# Editing a nanobody against a fibronectin type-III domain

The surface this nanobody covers is mostly β-strand, with adjoining loops and a short acidic helix. It belongs to a fibronectin type-III domain-containing protein from Endopterygota and offers hydrophobic side chains, charged groups and exposed backbone.

Target: MQNGPLPGPPTNVRVSEITATSVRLTWSYNEPEDLQYYVIQFKPKHANQAFSEISGIITMFYSVRNLSPYTEYEMYVIAVNNIGRGPPSAPAVVTTGETGTKS

Starting binder: QVQLQESGGGLVQAGGSLRLSCAASGRTFRIYAMGWFRQAPGTEREFVAAIRWSGGSTYYADSVKGRFTISIDKAKNTVYLQMNSLKPEDTAVYYCAAAVEDSSGILDQYWGQGTQVTVSS

The predicted pose of the binder on its target:
Amino acid sequence: MQNGPLPGPPTNVRVSEITATSVRLTWSYNEPEDLQYYVIQFKPKHANQAFSEISGIITMFYSVRNLSPYTEYEMYVIAVNNIGRGPPSAPAVVTTGETGTKS
Amino acid sequence: QVQLQESGGGLVQAGGSLRLSCAASGRTFRIYAMGWFRQAPGTEREFVAAIRWSGGSTYYADSVKGRFTISIDKAKNTVYLQMNSLKPEDTAVYYCAAAVEDSSGILDQYWGQGTQVTVSS
């Protein structure tokens, strides 16, 4: 097997459709046909805890669910090719809604 | 809701073949891509193959290239994984994934419940 480069980071990570327990991420990637999938890593901002991870995303958008209400999160998108995972995107920072907020 | 129904898993001897199917159903929707991932006990979920709905471009993990073929039937909203020359290392639960816009315009990725594939030596 001949090794090629790891993917570069995804760009233009944007957050929308914010509820108390979910947000929607969209992002861009140059030459997405060379990738296998994306990963989202996220955690509450300023928390001393490990990132949560969603793997196997085959689109440039995804709804992150099961978040804590009224909580500020930092989120990153990572591209994966047959060689491995590239570096994370710039962070997207978002605060979820309070309980009772509807999407 | 979009629902994904996998089928076709089972027990097979090494060197044998299986064909997995995954049908998407539910509310009016547009499919952008479908794919297959797998997970063996004690391992992380691993990419297997994906196919773009519109252009039909296919992508495979190196470990399955030349042995597995992904295809679609657009009329049935179904993706297939033809698995040939199976090896014990292919033993895993296989999960269907689909990137779908639902009737409300929400774009998301959905997962099936998984189907067990066991390859005996």
């Amino acid at each position: 097997m001949q090794n090629g480069p790891l993917p570069g980071p995804p760009t233009n990570v944007r957050v929308s459709e914010i509820t108390a327990t979910s947000v929607r991420l969209t992002w861009s990637y140059n030459e997405p046909e060379d990738l296998q999938y994306y990963v989202i890593q996220f955690k509450p901002k300023h928390a001393n805890q490990a990132f949560s991870e969603i793997s196997g995303i085959i689109t440039m958008f995804y709804s992150v669910r099961n978040l804590s209400p009224y909580t500020e999160y930092e989120m990153y998108v990572i591209a994966v090719n047959n060689i491995g995972r590239g570096p994370p995107s710039a962070p997207a920072v978002v605060t979820t809604g309070e309980t009772g907020t509807k999407s | 809701q979009v629902q994904l129904q996998e089928s076709g898993g089972g027990l097979v001897q090494a060197g044998g073949s299986l064909r997995l199917s995954c049908a998407a159903s539910g509310r009016t929707f547009r499919i952008y891509a479908m794919g297959w991932f797998r997970q063996a006990p004690g391992t992380e979920r691993e990419f297997v193959a994906a196919i773009r709905w519109s252009g039909g471009s296919t992508y495979y993990a190196d470990s399955v290239k030349g042995r597995f073929t992904i295809s679609i039937d657009k009329a049935k909203n179904t993706v297939y994984l033809q698995m040939n020359s199976l090896k014990p290392e292919d033993t895993a639960v296989y999960y269907c994934a689909a990137a779908v816009e639902d009737s409300s315009g929400i774009l998301d990725q959905y997962w099936g419940q998984g189907t067990q594939v066991t390859v005996s030596s």

All structures and outcomes here come from computation, not experiment. Residues are numbered sequentially along each chain, without an antibody numbering scheme.

## 1. Y32D

The binder's Tyr32, in CDR1, grazes target Phe61. Carrying Y32D, the binder is predicted to interact far more weakly than the starting design. No reliable pose emerges, and so slight an original contact does not explain why.

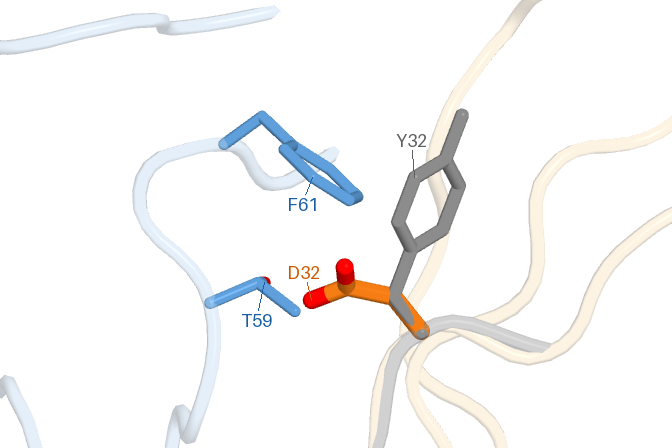
Y32D overlaid on the earlier pose near target Thr59 and Phe61, with the old side chain gray, the new one orange and target residues blue. Here and below, any dashes link polar atoms that lie close in one sampled model; the text goes by what most predictions agree on, which may be fewer bonds.

## 2. Y32D + Y59I

The same edit now accompanies a change to CDR2 Tyr59, which packs on target Glu33. The pair is predicted to outperform the starting design and is carried forward.

Ile59 packs on target Asp34, Leu35 and Gln36, while Asp32 brushes Thr59 and Phe61. Binder Arg52 gains a hydrogen bond to the backbone of target Ile58. Comparison with mutant 1 credits Y59I in this background, perhaps because the smaller side chain seats CDR2 better.

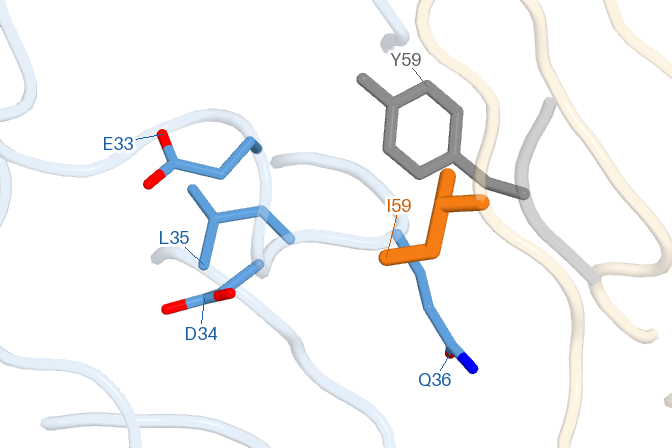
Y59I beside target Glu33, Asp34, Leu35 and Gln36.

## 3. L107I + D108V

In CDR3, Leu107 packs on target Phe61 and Asp108 forms a salt bridge with Arg65. Predicted affinity falls far behind the best design so far, with no dependable pose. Valine cannot form the salt bridge, and both replacements branch near the backbone, so either edit could be responsible.

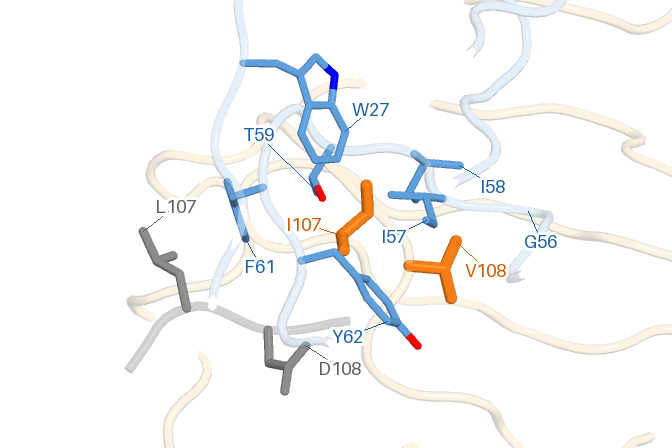
L107I + D108V overlaid on the earlier pose near target Phe61 and Tyr62.

## 4. Q109D

CDR3 Gln109 hydrogen-bonds to the backbone of target Gly56 and Ile58 and packs on Ile57 and Tyr62. With Q109D, the modelled interaction is far weaker than that of the best design so far, and the pose is uncertain. Aspartate is shorter and lacks an amide donor, so it probably cannot reproduce those backbone bonds.

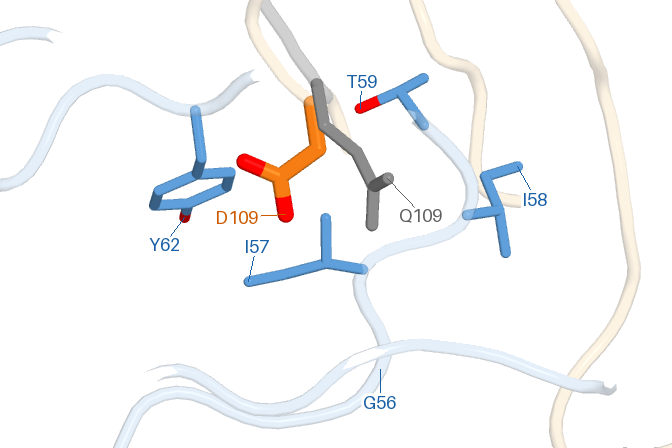
Q109D overlaid on the earlier pose near target Gly56, Ile57, Ile58 and Tyr62.

## 5. G35Y

CDR1 Gly35 lies in faint contact with target Ile58. G35Y is predicted to underperform the best design so far by a wide margin. The binder finds no convincing placement, possibly because a ring crowds the space Ile58 occupies.

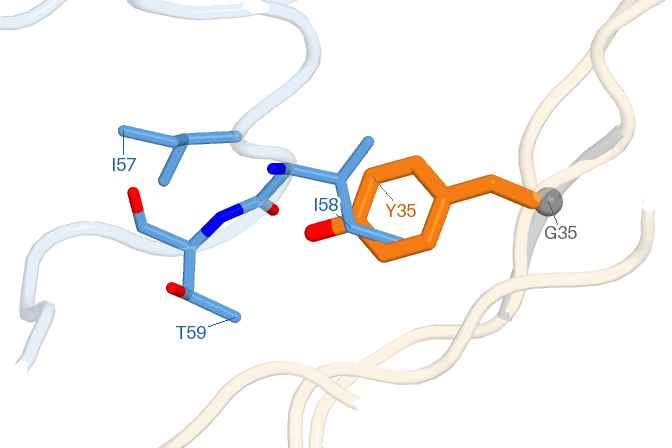
G35Y overlaid on the earlier pose near target Ile57, Ile58 and Thr59.

## 6. A97W

Ala97, at the base of CDR3, also skims target Ile58. The computed affinity of A97W comes out behind the best design so far. The binder adopts a different pose, with Trp97 on target Pro87 and Pro88, suggesting that the indole does not fit the original interface.

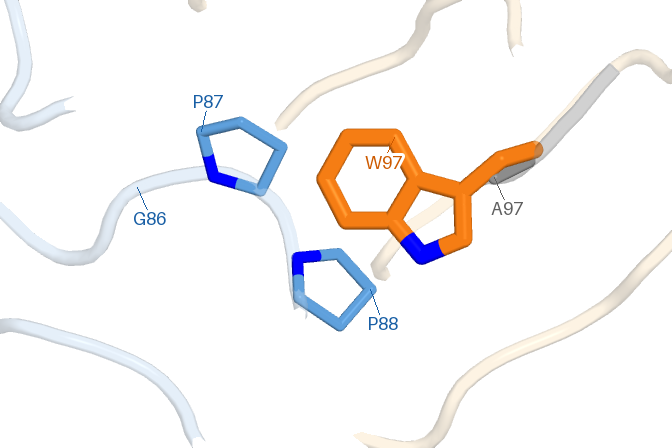
A97W near target Gly86, Pro87 and Pro88, with the old binder overlaid on the new pose.

## 7. M34L + D108R

CDR1 Met34 has marginal contact with target Ile58, and Asp108 pairs with Arg65. Carrying both edits, the binder is expected to bind far more weakly than the best design so far. No credible pose results. Repulsion between Arg108 and target Arg65 is plausible, although M34L may contribute.

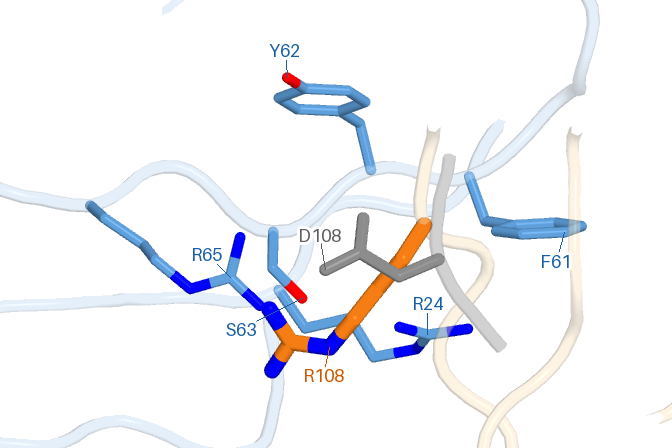
D108R overlaid on the earlier pose near target Arg24, Ser63 and Arg65.

## 8. A99G

CDR3 Ala99 packs on target Thr59. A99G is predicted to outperform the best design so far and is kept.

Gly99 only grazes target Thr59 and Phe61, but binder Asp108 gains a hydrogen bond to the backbone of Ser63. Removing a methyl group may give CDR3 the room or flexibility to settle against that strand.

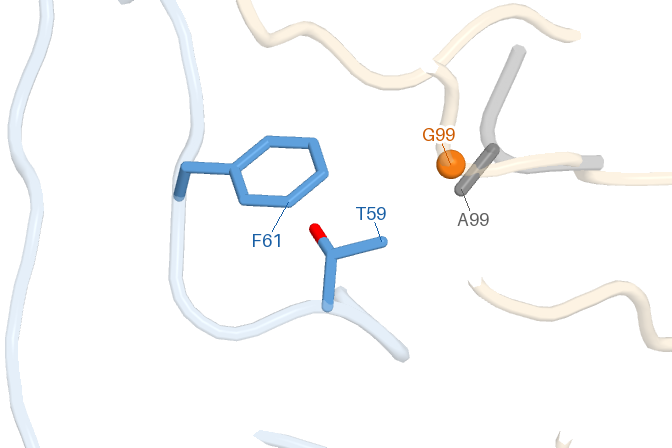
A99G beside target Thr59 and Phe61.

## 9. D32V + I106W

Binder Asp32 now packs on target Phe61, while CDR3 Ile106 brushes Arg24. Predicted affinity comes out about even with the best design so far, which stays unchanged.

Val32 packs on target Thr59 and Phe61, Trp106 on Ser63, and binder Ala33 on Ile58. However, Asp108 loses its bond to the Ser63 backbone, which may offset the added packing.

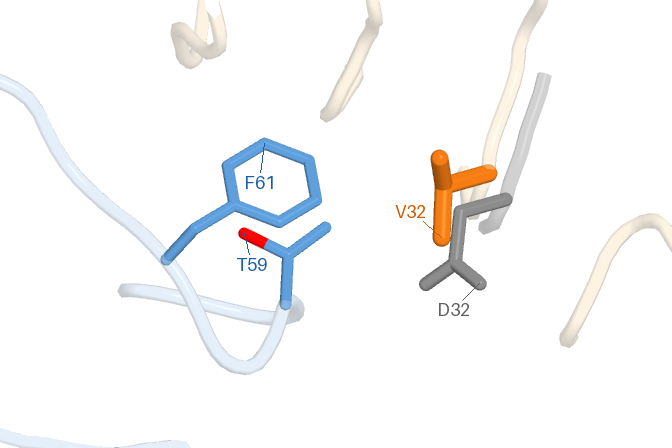
D32V beside target Thr59 and Phe61.

## 10. A50P + G99I

CDR2 Ala50 lightly contacts target Ile58, as Gly99 does Thr59 and Phe61. With these edits, the modelled interaction is far weaker than that of the best design so far, and no pose is trustworthy. Proline could disturb the binder's strand, or isoleucine could overfill position 99.

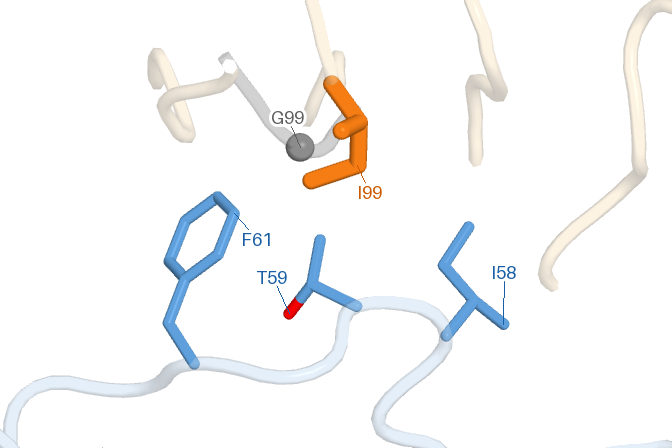
G99I near target Ile58, Thr59 and Phe61.

## 11. L107Y + D108S

Binder Leu107 rests on target Phe61, while Asp108 hydrogen-bonds to the backbone and side chain of Ser63 and pairs with Arg65. The mutant is predicted to underperform the best design so far by a large margin.

Tyr107 packs on target Arg24 and Phe61, and its backbone bonds to Ser63, but Ser108 merely brushes Arg65. The lost salt bridge and hydrogen bonds probably outweigh these gains, though neither edit is isolated.

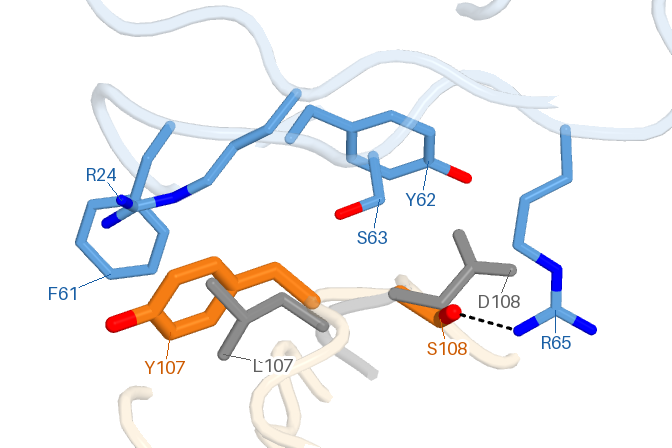
L107Y + D108S near target Arg24, Phe61, Ser63 and Arg65, with the old binder overlaid on the new pose.

## 12. G99N + D108S

Binder Gly99 skims target Thr59 and Phe61, and Asp108 holds Ser63 and Arg65. Computed affinity falls far behind the best design so far, without a reliable pose. This mutant shares the loss of the acid with mutant 11, and asparagine may also crowd position 99.

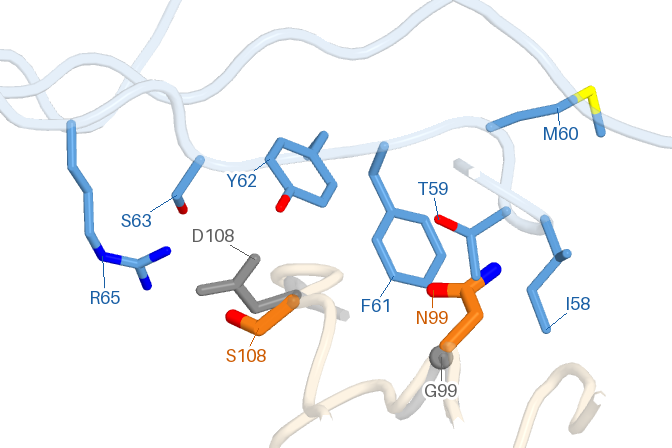
G99N + D108S overlaid on the earlier pose near target Thr59, Phe61, Ser63 and Arg65.

## 13. V100L + D108F

CDR3 Val100 grazes target Phe61, and Asp108 again starts out bonded to Ser63 and Arg65. Carrying this pair, the binder is predicted to interact far more weakly than the best design so far. Its placement is uncertain. Phenylalanine adds bulk and leaves Arg65 without its acidic partner, a likely cost, while the effect of Leu100 is unknown.

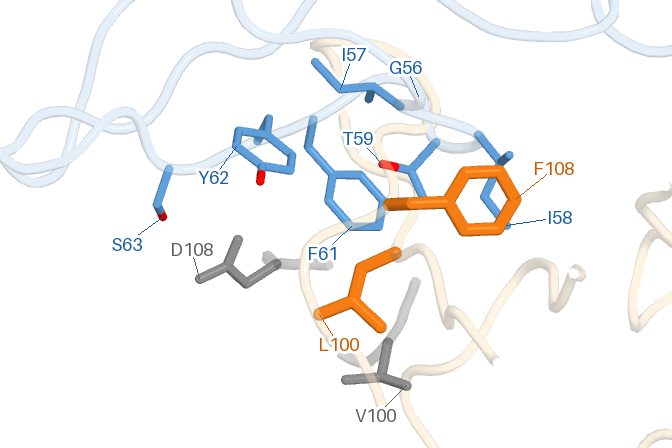
V100L + D108F overlaid on the earlier pose near target Phe61, Tyr62 and Ser63.

## 14. I106E + D108T

Binder Ile106 has only slight contact with target Arg24, whereas Asp108 engages Ser63 and Arg65. The pair is predicted to outperform the best design so far and is carried forward.

Glu106 takes over the salt bridge with target Arg65, and both hydrogen-bonds to and packs on Ser63. Thr108 just brushes Phe61, Tyr62 and Ser63. Binder Asp32, Ala33 and Leu107 gain packing on target Thr59, Ile58 and Arg24 respectively, while Ile59 loses Leu35. Unlike the earlier replacements of Asp108, this one supplies another acid nearby, which probably explains the difference.

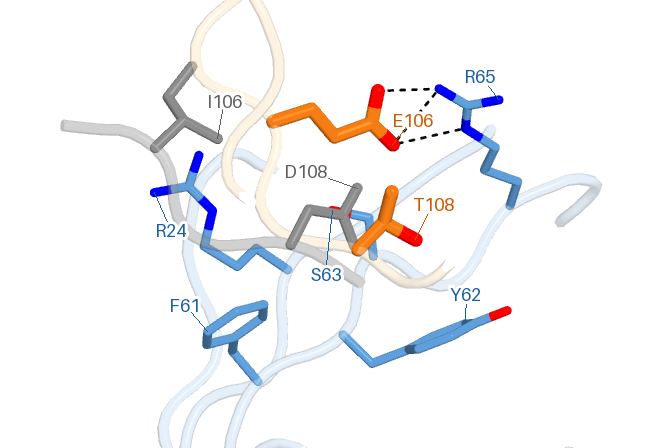
I106E + D108T beside target Arg24, Phe61, Tyr62, Ser63 and Arg65.

## 15. S57R + V100I

CDR2 Ser57 has no persistent target contact, and Val100 skims target Phe61. Predicted affinity comes out roughly even with the best design so far, which is retained. Arg57 packs on target Glu33 without forming a salt bridge, and Ile100 still only grazes Phe61, so neither appears to add much.

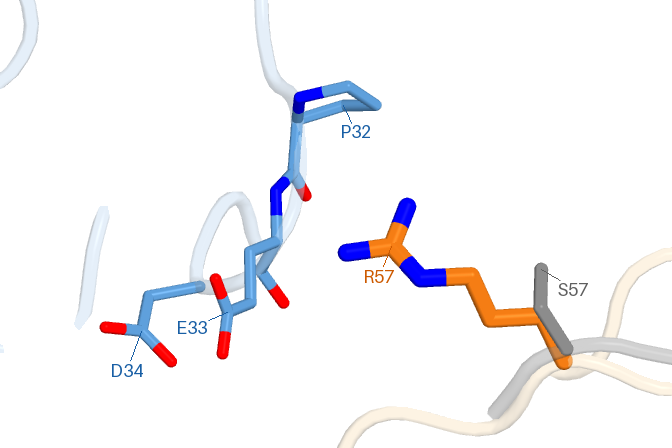
S57R near target Pro32, Glu33 and Asp34.

## 16. A50G + T108L

Binder Ala50 lightly contacts target Ile58, as Thr108 does Phe61, Tyr62 and Ser63. With both edits, the modelled interaction is far weaker than that of the best design so far.

Gly50 loses steady contact, Leu108 brushes target Phe61, Ser63 and Arg65, and Glu106 stops packing on Ser63. Leucine may displace the loop, or glycine may loosen the binder near Ile58.

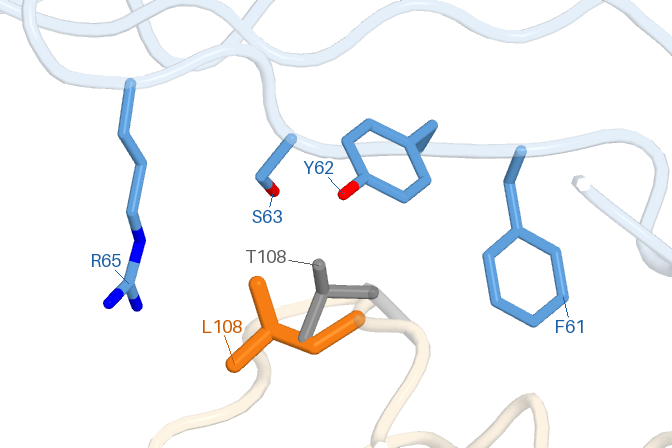
T108L beside target Phe61, Tyr62, Ser63 and Arg65.

## What this target wants

The best design overall is mutant 14, carrying Y32D + Y59I + A99G + I106E + D108T. Its interface is modelled with confidence, and it is predicted to bind far better than the starting design.

Final binder: QVQLQESGGGLVQAGGSLRLSCAASGRTFRIDAMGWFRQAPGTEREFVAAIRWSGGSTIYADSVKGRFTISIDKAKNTVYLQMNSLKPEDTAVYYCAAGVEDSSGELTQYWGQGTQVTVSS

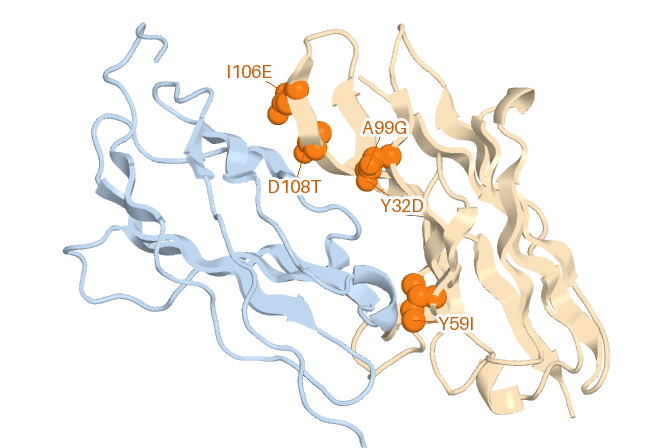
The final complex, with the target pale blue, the binder pale orange and side chains that differ from the start as orange spheres.

The predictions favor a binder that hydrogen-bonds to exposed target backbone. Gln109 reaches Gly56 and Ile58, Arg52 reaches Ile58, and Arg45 reaches Ser55. The binder's own backbone joins in, with Gly105 bonding to target Arg24 and Leu107 to Ser63.

Hydrophobic packing surrounds these bonds. Binder Phe37, Phe47 and Trp111 together cover target Gln36, Tyr37, Gly56 and Ile58, while Leu107 rests on Arg24 and Phe61. At the edge, binder Asp62 bonds to target Asn82, and isoleucine is favored over tyrosine at binder position 59, at least alongside Asp32.

The predictions also favor an acid facing target Arg65, best supplied here by Glu106 together with Thr108. Small residues suit binder positions 35, 97 and 99, with glycine preferred to alanine at 99. The changes to avoid are large rings near target Ile58, aspartate in place of Gln109, and removal of the CDR3 acid without a replacement.